# Fitting a minibinder to an Imm1 immunity protein

How does a helix grip a surface where acidic side chains lie among exposed strands and small hydrophobic patches? Covering nonpolar atoms is generally favorable, but any charged or polar group that loses its water needs a new partner. That is the problem posed by this target, an Imm1 family immunity protein from Pseudonocardiaceae.

Target sequence: MSISGSVPISGHEQGGQSLTLDTVADVDQLVALLSEPTTHTATLETSRAAIDAHVQDGRGYLLYSGDEVFGYSIGDETSPAVESEVGFPAGAGLPIEQFRKALVEFVATEGRLPTSVPWRDAADLPAQP

Starting minibinder, 72 residues: NSLMDAKRSFFEKAEARLLKFVLRRMREGGATEEDIREAIEEHERIVREGPSMKEAIKQAMEWLRRTVKRFQ

The two are predicted to dock like this:
């Protein structure tokens, strides 16, 4: 089963690019796209769950939306909040390699919560700025 | 504008997933069908009447925290 992805891109005629993700190489392509400054928050969807992925200032931010978990990645405590599309809380930014590993796991498991990173349930977050 | 349409679709999908999650947590916590109906109506009000899409998401998250705690 393949995973459907979409990446909003400034200046793109269609508003962004669609991807089908099946392999590690597909994830590498996605991470490269997200590292470009014209990209915004991508969404990867399966029937089981979605993961929203954003790269900013060399950090990767994740939001997992599943039946049993709705949560943000827990990364570097000094990482700033991201206020663009979905809004990521301060402290959610992961090193890019860890961000990549989580996405590889999400694709390989067809949408299960990646175990390679820690997660904070959105219901437990402090008030947002 | 194609970028703004893509972002709007993204927000709408994210809000739908958030609502689905809230409703599941409420049911697991013993919420009645009346509680569920009221939550759907309040979420729709927040989204419809929020001053911006970013602010509507922020208010929905805050509402979600209060609601989930009521049914833990």
């Amino acid at each position: 089963m393949s995973i459907s992805g979409s990446v909003p891109i400034s200046g793109h005629e269609q508003g962004g690019q669609s991807l089908t993700l099946d392999t590690v190489a597909d994830v590498d392509q996605l991470v490269a796209l997200l590292s470009e400054p014209t990209t915004h928050t991508a969404t990867l969807e399966t029937s089981r769950a979605a993961i929203d992925a954003h790269v900013q200032d060399g950090r990767g931010y994740l939001l997992y939306s599943g039946d049993e978990v709705f949560g943000y990645s827990i990364g570097d405590e000094t990482s700033p909040a991201v206020e663009s599309e979905v809004g990521f809380p301060a402290g959610a930014g992961l090193p890019i390699e860890q961000f990549r590993k989580a996405l590889v796991e999400f694709v390989a498991t067809e949408g299960r919560l990646p175990t390679s990173v820690p997660w904070r349930d959105a219901a437990d977050l402090p008030a947002q700025p | 504008n194609s970028l703004m349409d893509a972002k709007r679709s993204f927000f709408e999908k994210a809000e739908a997933r958030l609502l689905k999650f809230v409703l599941r947590r409420m049911r697991e916590g013993g919420a009645t069908e009346e509680d569920i109906r009221e939550a759907i109506e309040e979420h729709e009000r927040i989204v419809r009447e929020g001053p911006s899409m970013k602010e509507a998401i922020k208010q929905a998250m805050e509402w979600l925290r209060r609601t989930v705690k009521r049914f833990q």

All the complexes here are models, and every binding outcome is computed from them rather than measured. Each round mutates the baseline, the best design so far, which meets the target mainly through its first and third helices.

## The two contact helices

Round 1 combines K13I, R24L and R65P, and the model says they weaken the interface. In the baseline, binder Lys13 grazes target Glu45, binder Arg24 hydrogen-bonds to the backbone of target Asp67, and binder Arg65 rests on target Ala123 and Leu125. The variant cannot be placed reliably. Proline may disrupt helix 3, though the other mutations could share the blame.

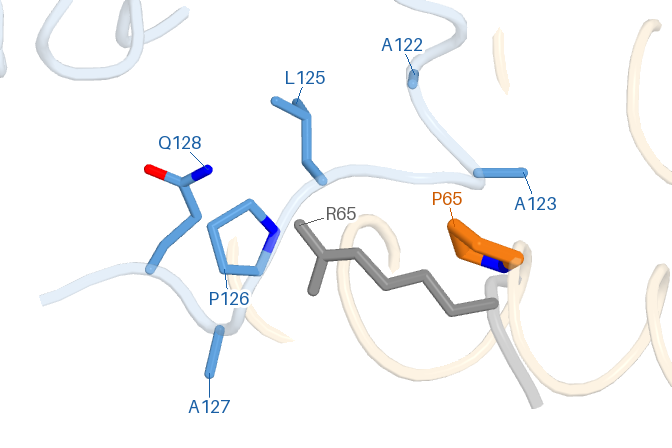
R65P overlaid on the earlier pose near target Ala123 and Leu125, with the old side chain gray, the new one orange and target residues blue. Dashes in these pictures mark polar contacts in a single prediction; the discussion ignores those that don't recur across predictions.

Round 2 tries F11S, and predicted engagement of the target stays about the same. Binder Phe11, in helix 1, leans on target Glu85, while serine only brushes target Val86. The ring appears dispensable, but the mutation is not kept.

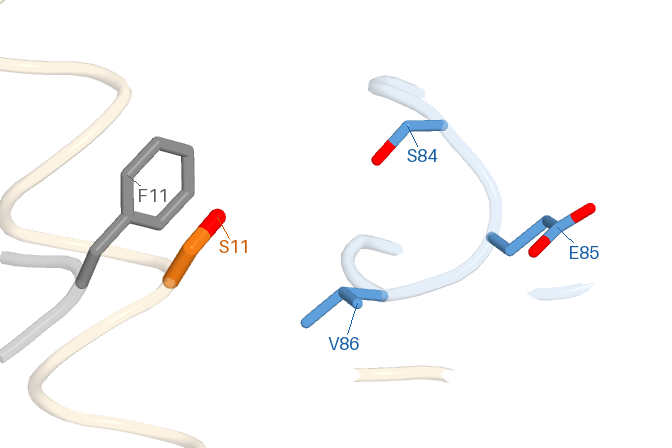
F11S beside target Ser84, Glu85 and Val86.

In round 3, F21L with R24K likely disfavors complex formation. Binder Phe21 normally lies against target Val69 and Phe70, one helical turn from binder Arg24. Leucine offers less flat surface and lysine fewer hydrogen-bond donors, but without a dependable pose, either explanation is tentative.

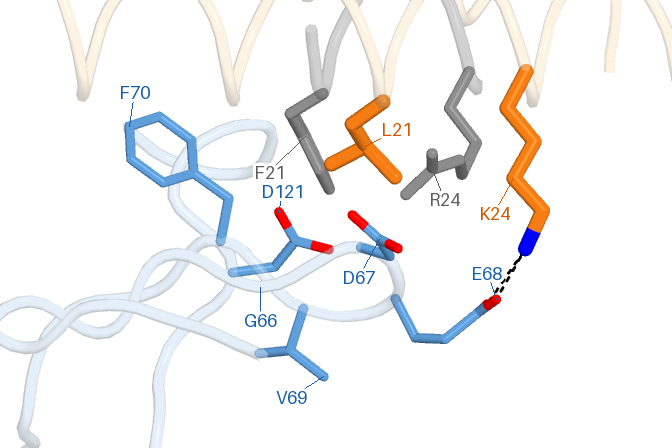
F21L and R24K near target Asp67, Val69 and Phe70.

Round 4 makes R25Y, which produces looser predicted binding than the baseline. Binder Arg25 forms a salt bridge with target Asp121, and the variant finds no convincing placement. The cost could come from the lost charge or from having to accommodate a bulky ring.

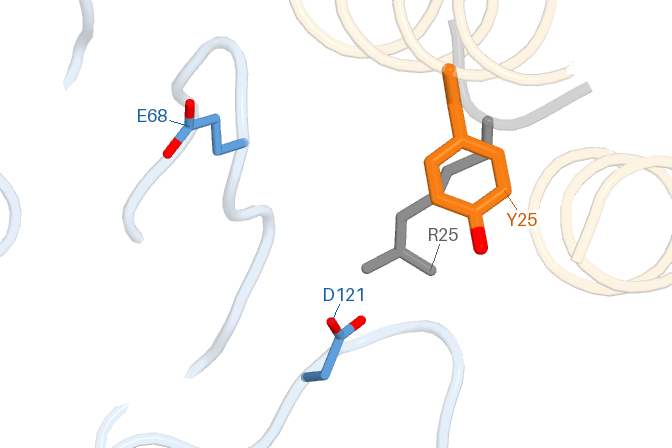
R25Y with target Glu68 and Asp121.

## Around the target's Pro8 and Glu85

Round 5 brings S2N, L3S and R24L, and the variant is expected to lose affinity. Binder Ser2 had bonded to the backbone of target Glu13, and binder Leu3 had covered target Pro8 and Ser10. Shrinking that leucine and removing the arginine's bond to target Asp67 may loosen both ends of helix 1, although the new pose is uncertain.

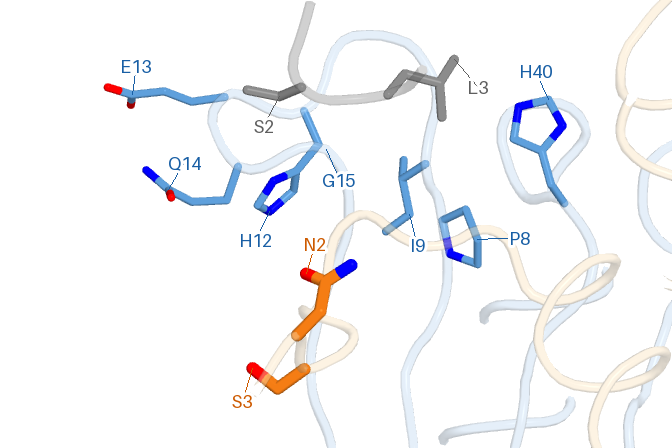
L3S and S2N overlaid on the earlier pose near target Pro8, Glu13 and Gln14.

Round 6 tests A6W, and the modelled interface binds far better. Binder Ala6 scarcely reaches target Gly15. Tryptophan spreads across target Ser6, Pro8 and the stretch from Gly15 to Ser18, and hydrogen-bonds to the backbone of target Gln14. Glycines leave the backbone exposed, which plausibly suits a broad ring with its own NH donor. Binder Met61 and Leu64 also gain contact with target Phe70. A6W joins the baseline.

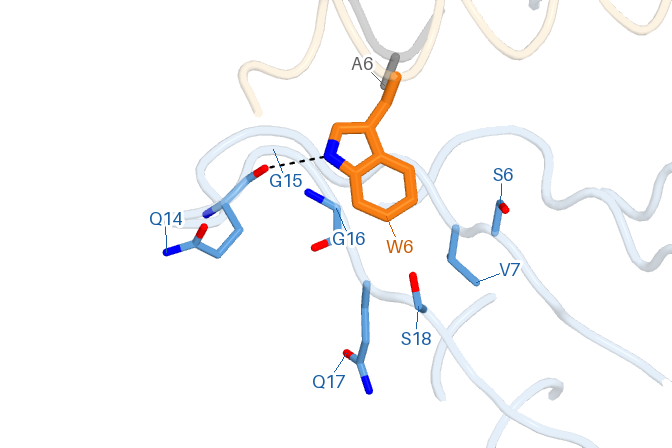
A6W with target Ser6 and Gln14 through Ser18.

Round 7 combines K7R, K54L and L64Y, and the model says they greatly weaken the interface. Binder Arg7 keeps lysine's salt bridge to target Glu85 but loses target His40. Binder Leu54 cannot make lysine's hydrogen bond to the backbone of target Glu83. Binder Tyr64 gives up target Phe70 and bonds to target Asp121. Any of these losses could matter.

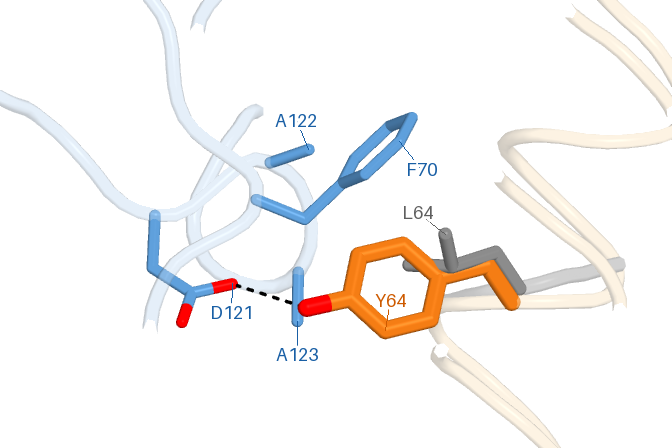
L64Y among target Phe70, Asp121, Ala122 and Ala123.

Round 8 pairs K7L with F21Y, and predicted engagement intensifies. Binder Leu7 trades lysine's polar bonds for packing against target Pro8, His40 and Glu85. Binder Tyr21 loses target Val69 but stays on Phe70, and its hydroxyl bonds to target Asp121. Both changes look chemically useful, though this round cannot divide the credit. Both are carried forward.

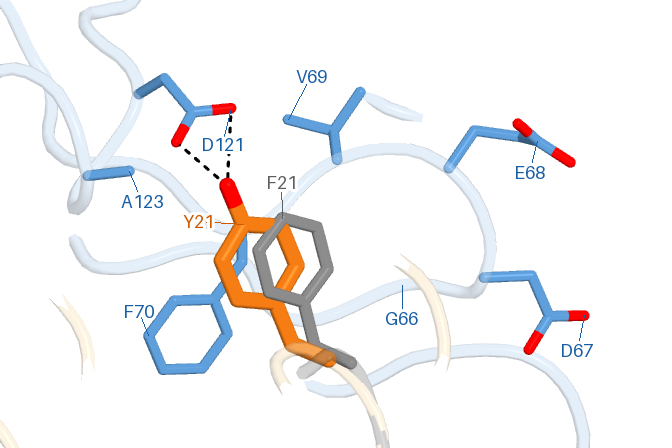
F21Y near target Val69, Phe70 and Asp121.

In round 9, L7E likely disfavors complex formation. The binder loses leucine's packing on target Pro8 and His40 and puts a carboxylate close to target Glu85. Charge repulsion probably compounds the loss of nonpolar contact.

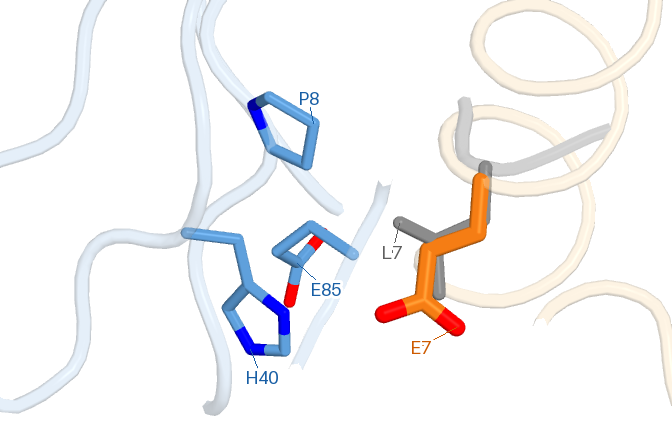
L7E beside target Pro8, His40 and Glu85.

## The middle of helix 1 and its neighbors

Round 10 introduces F10Y, K13L and Y21R, producing much looser computed binding than the baseline. Binder Phe10 had sat against target Thr41, Asp52, Glu85 and Val86, where an added hydroxyl may not fit. The other mutations remove binder Lys13's salt bridge to target Glu45 and the tyrosine that spans target Phe70 and Asp121. No trustworthy pose emerges to distinguish these effects.

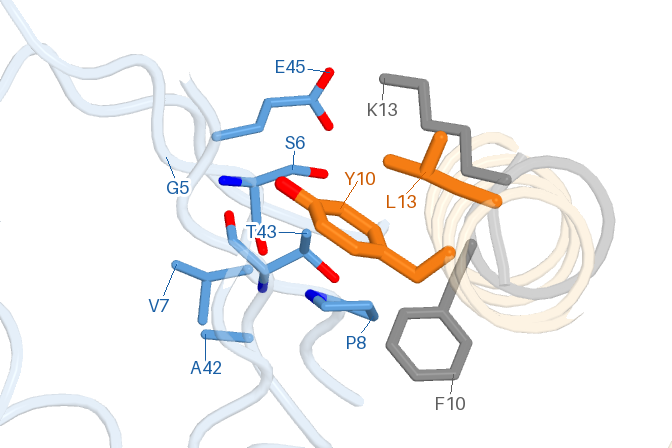
F10Y and K13L overlaid on the earlier pose near target Ser6, Thr43 and Glu45.

Round 11 tries K13H, R25Y and L64I, and the variant is predicted to lose a great deal of affinity. Binder His13 holds target Glu45 by a hydrogen bond in place of a salt bridge. Binder Tyr25 touches target Ala123 instead of pairing with Asp121, and binder Ile64 keeps target Ala122 but loses Phe70 and Ala123. Poorer charge pairing and packing may both contribute.

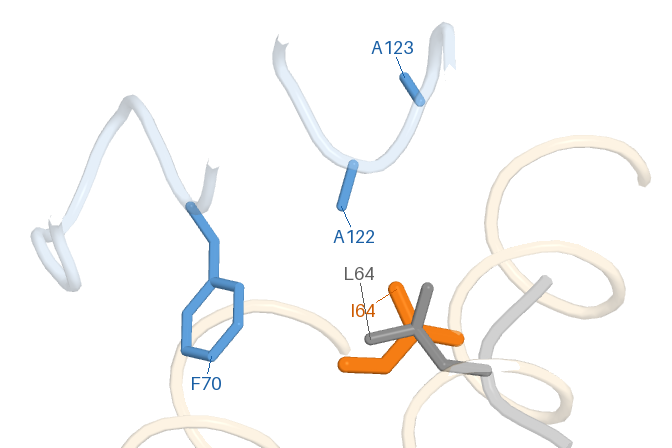
L64I with target Phe70, Ala122 and Ala123.

Round 12 makes F10S, L18I and R25Q, and the modelled interface binds about as well as before. Binder Ser10 only skims the area around target Thr41 and Val86, binder Ile18 preserves leucine's contact with target Phe70, and binder Gln25 lets go of target Asp121. Neither the ring nor that salt bridge seems essential here, though a new bridge from binder Lys58 to target Glu83 may compensate. The baseline stands.

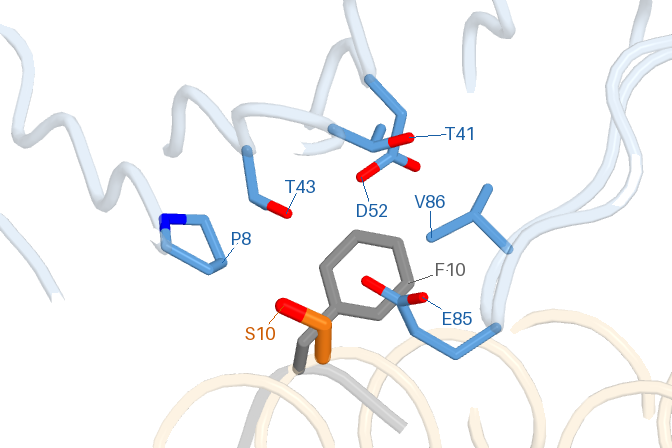
F10S near target Pro8, Thr41, Thr43 and Val86.

Round 13 combines L3Q, F11Y and R65Y, and the model says they sharply weaken the interface. Binder Leu3 had covered target Pro8, Ser10 and His40, binder Phe11 target Glu85, and binder Arg65 target Ala123 and Leu125. A polar glutamine or either tyrosine could fit poorly, but with no reliable placement the cause remains open.

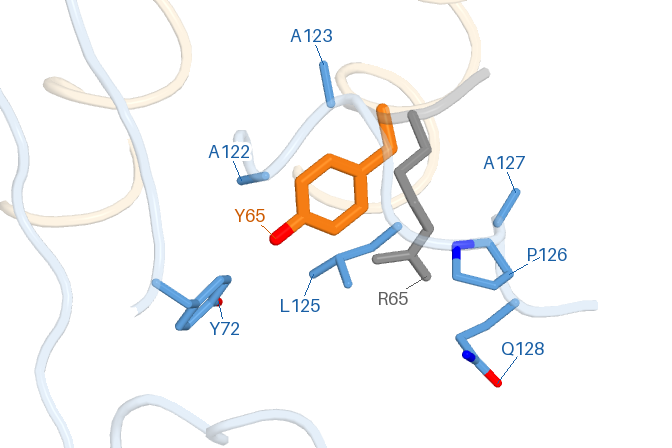
R65Y near target Tyr72, Ala123, Leu125 and Pro126.

## The target's acids: Glu45, Asp67 and Asp121

Round 14 pairs R17K with R24Q, and predicted engagement wanes. Binder Lys17 still lies on target Ala50 and Ser65, but the salt bridge shifts from target Glu45 to Asp52. Binder Gln24 keeps the bond to target Asp67's backbone while losing the one to Glu68 and its packing on both. Arginine's broad, charged tip may suit one or both sites better.

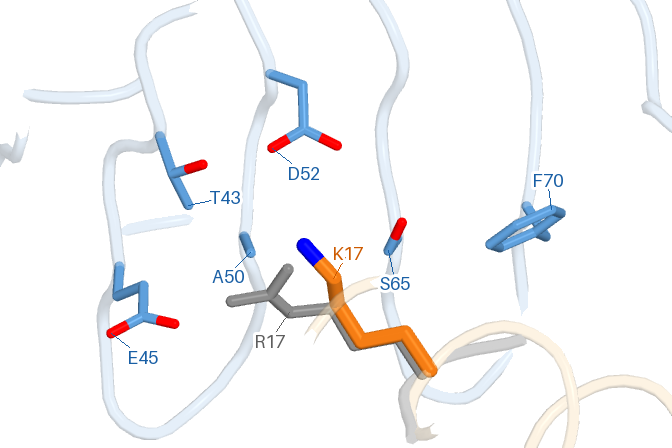
R17K among target Glu45, Ala50, Asp52 and Ser65.

In round 15, Y21L likely disfavors complex formation, and by a wide margin in the model. Binder Leu21 still touches target Phe70 but cannot hydrogen-bond to target Asp121. This lone mutation suggests that hydrophobic contact is not enough here, although it does not separate the ring's value from the hydroxyl's.

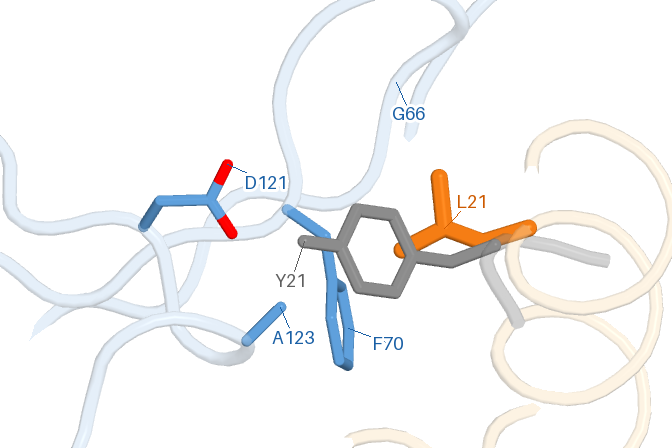
Y21L beside target Phe70 and Asp121.

Round 16 tests K13W, which produces far looser predicted binding than the baseline. Binder Trp13 touches and hydrogen-bonds to target Glu45, but lysine's salt bridge is gone. Binder Phe10 and Phe11 also slip off target Glu85, so the bulky ring may unsettle the helix's fit as well as removing a charge.

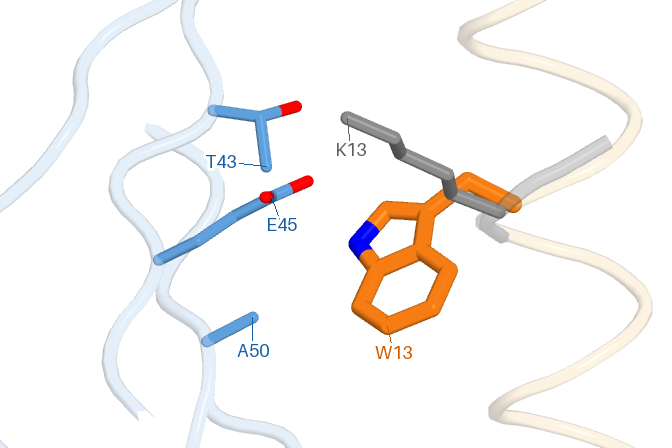
K13W with target Thr43, Glu45 and Ala50.

## The target's strands and flanking loops

Round 17 brings L3M, R24G and E62L, and the variant is expected to lose affinity heavily. Binder Met3 leaves target Pro8 and reaches Ile9 and Gly15. Binder Leu62 meets target Ala127, where glutamate had only grazed Gln128. Binder Gly24 abandons the backbone bonds to target Asp67 and Glu68 and may also destabilize its helix, making it a plausible but unproven culprit.

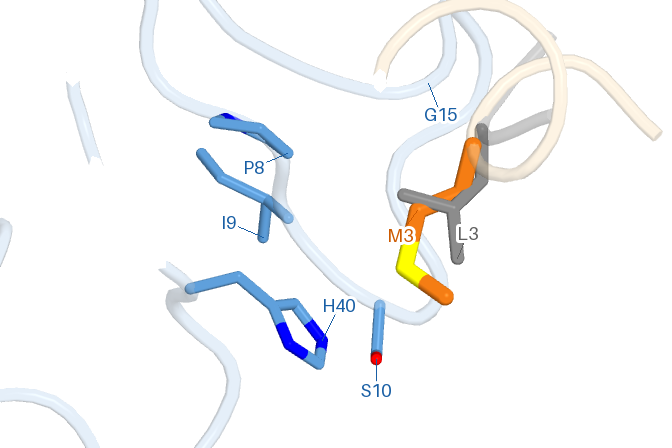
L3M near target Pro8, Ile9, Ser10, Gly15 and His40.

Round 18 combines F10N, L18I and G50A, and the modelled interface binds better. Binder Asn10 replaces phenylalanine's packing with hydrogen bonds to the backbones of target Ser6 and Thr41 and the side chains of target Ser6 and Thr43. Binder Ile18 stays on target Phe70, while binder loop position 50 makes no lasting contact before or after. An amide matching those polar groups is an attractive explanation, but no variant isolates it. All three mutations are kept.

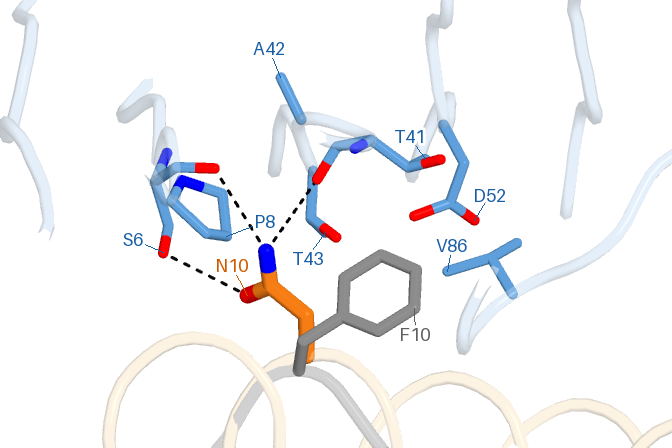
F10N among target Ser6, Thr41 and Thr43.

## The whole interface

The best design is the one from round 18, carrying A6W, K7L, F10N, L18I, F21Y and G50A. It is predicted to bind far better than the start, with a confidently modelled interface.

Final sequence: NSLMDWLRSNFEKAEARILKYVLRRMREGGATEEDIREAIEEHERIVREAPSMKEAIKQAMEWLRRTVKRFQ

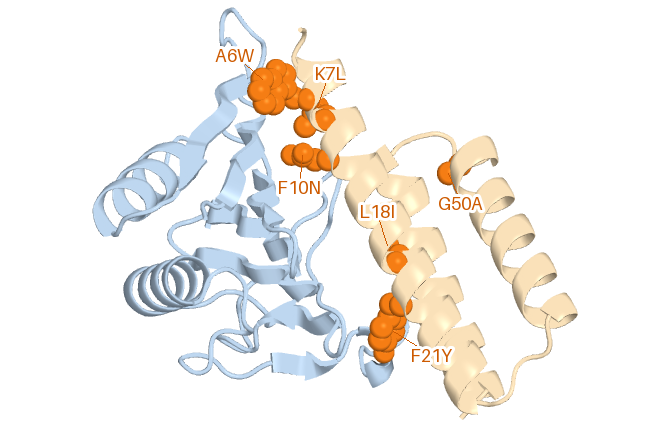
The final complex, with the target pale blue, the binder pale orange and side chains that differ from the start shown as orange spheres.

The predictions favor two aromatic anchors on the binder's first helix, each combining packing with a hydrogen bond. Trp6 covers the target's glycine-rich stretch, and Tyr21 links target Phe70 and Asp121. Single mutations support both, as they do leucine over glutamate at binder position 7. With less direct evidence, the models favor Leu3 over target Pro8, a polar amide at binder position 10 and an aliphatic side chain at 18.

Facing the target's acids, they favor positive side chains: binder Lys13 and Arg17 at target Glu45, and binder Arg24 along the backbone of target Asp67 and Glu68. Binder Lys20 also pairs with target Asp67, though it is never varied. On helix 3, the favored design keeps Lys54 by target Glu83, Leu64 on target Phe70 and Arg65 against target Ala123 and Leu125. Binder position 11 tolerates serine, and 25 tolerates glutamine in at least one combination.

The predictions argue against an acid at binder position 7, tryptophan at 13, leucine at 21 and tyrosine at 25. Every combination that replaces binder Arg24 also fares worse, as does the one that puts proline in helix 3. Overall, they favor large rings where these can both pack and hydrogen-bond without displacing a useful positive charge.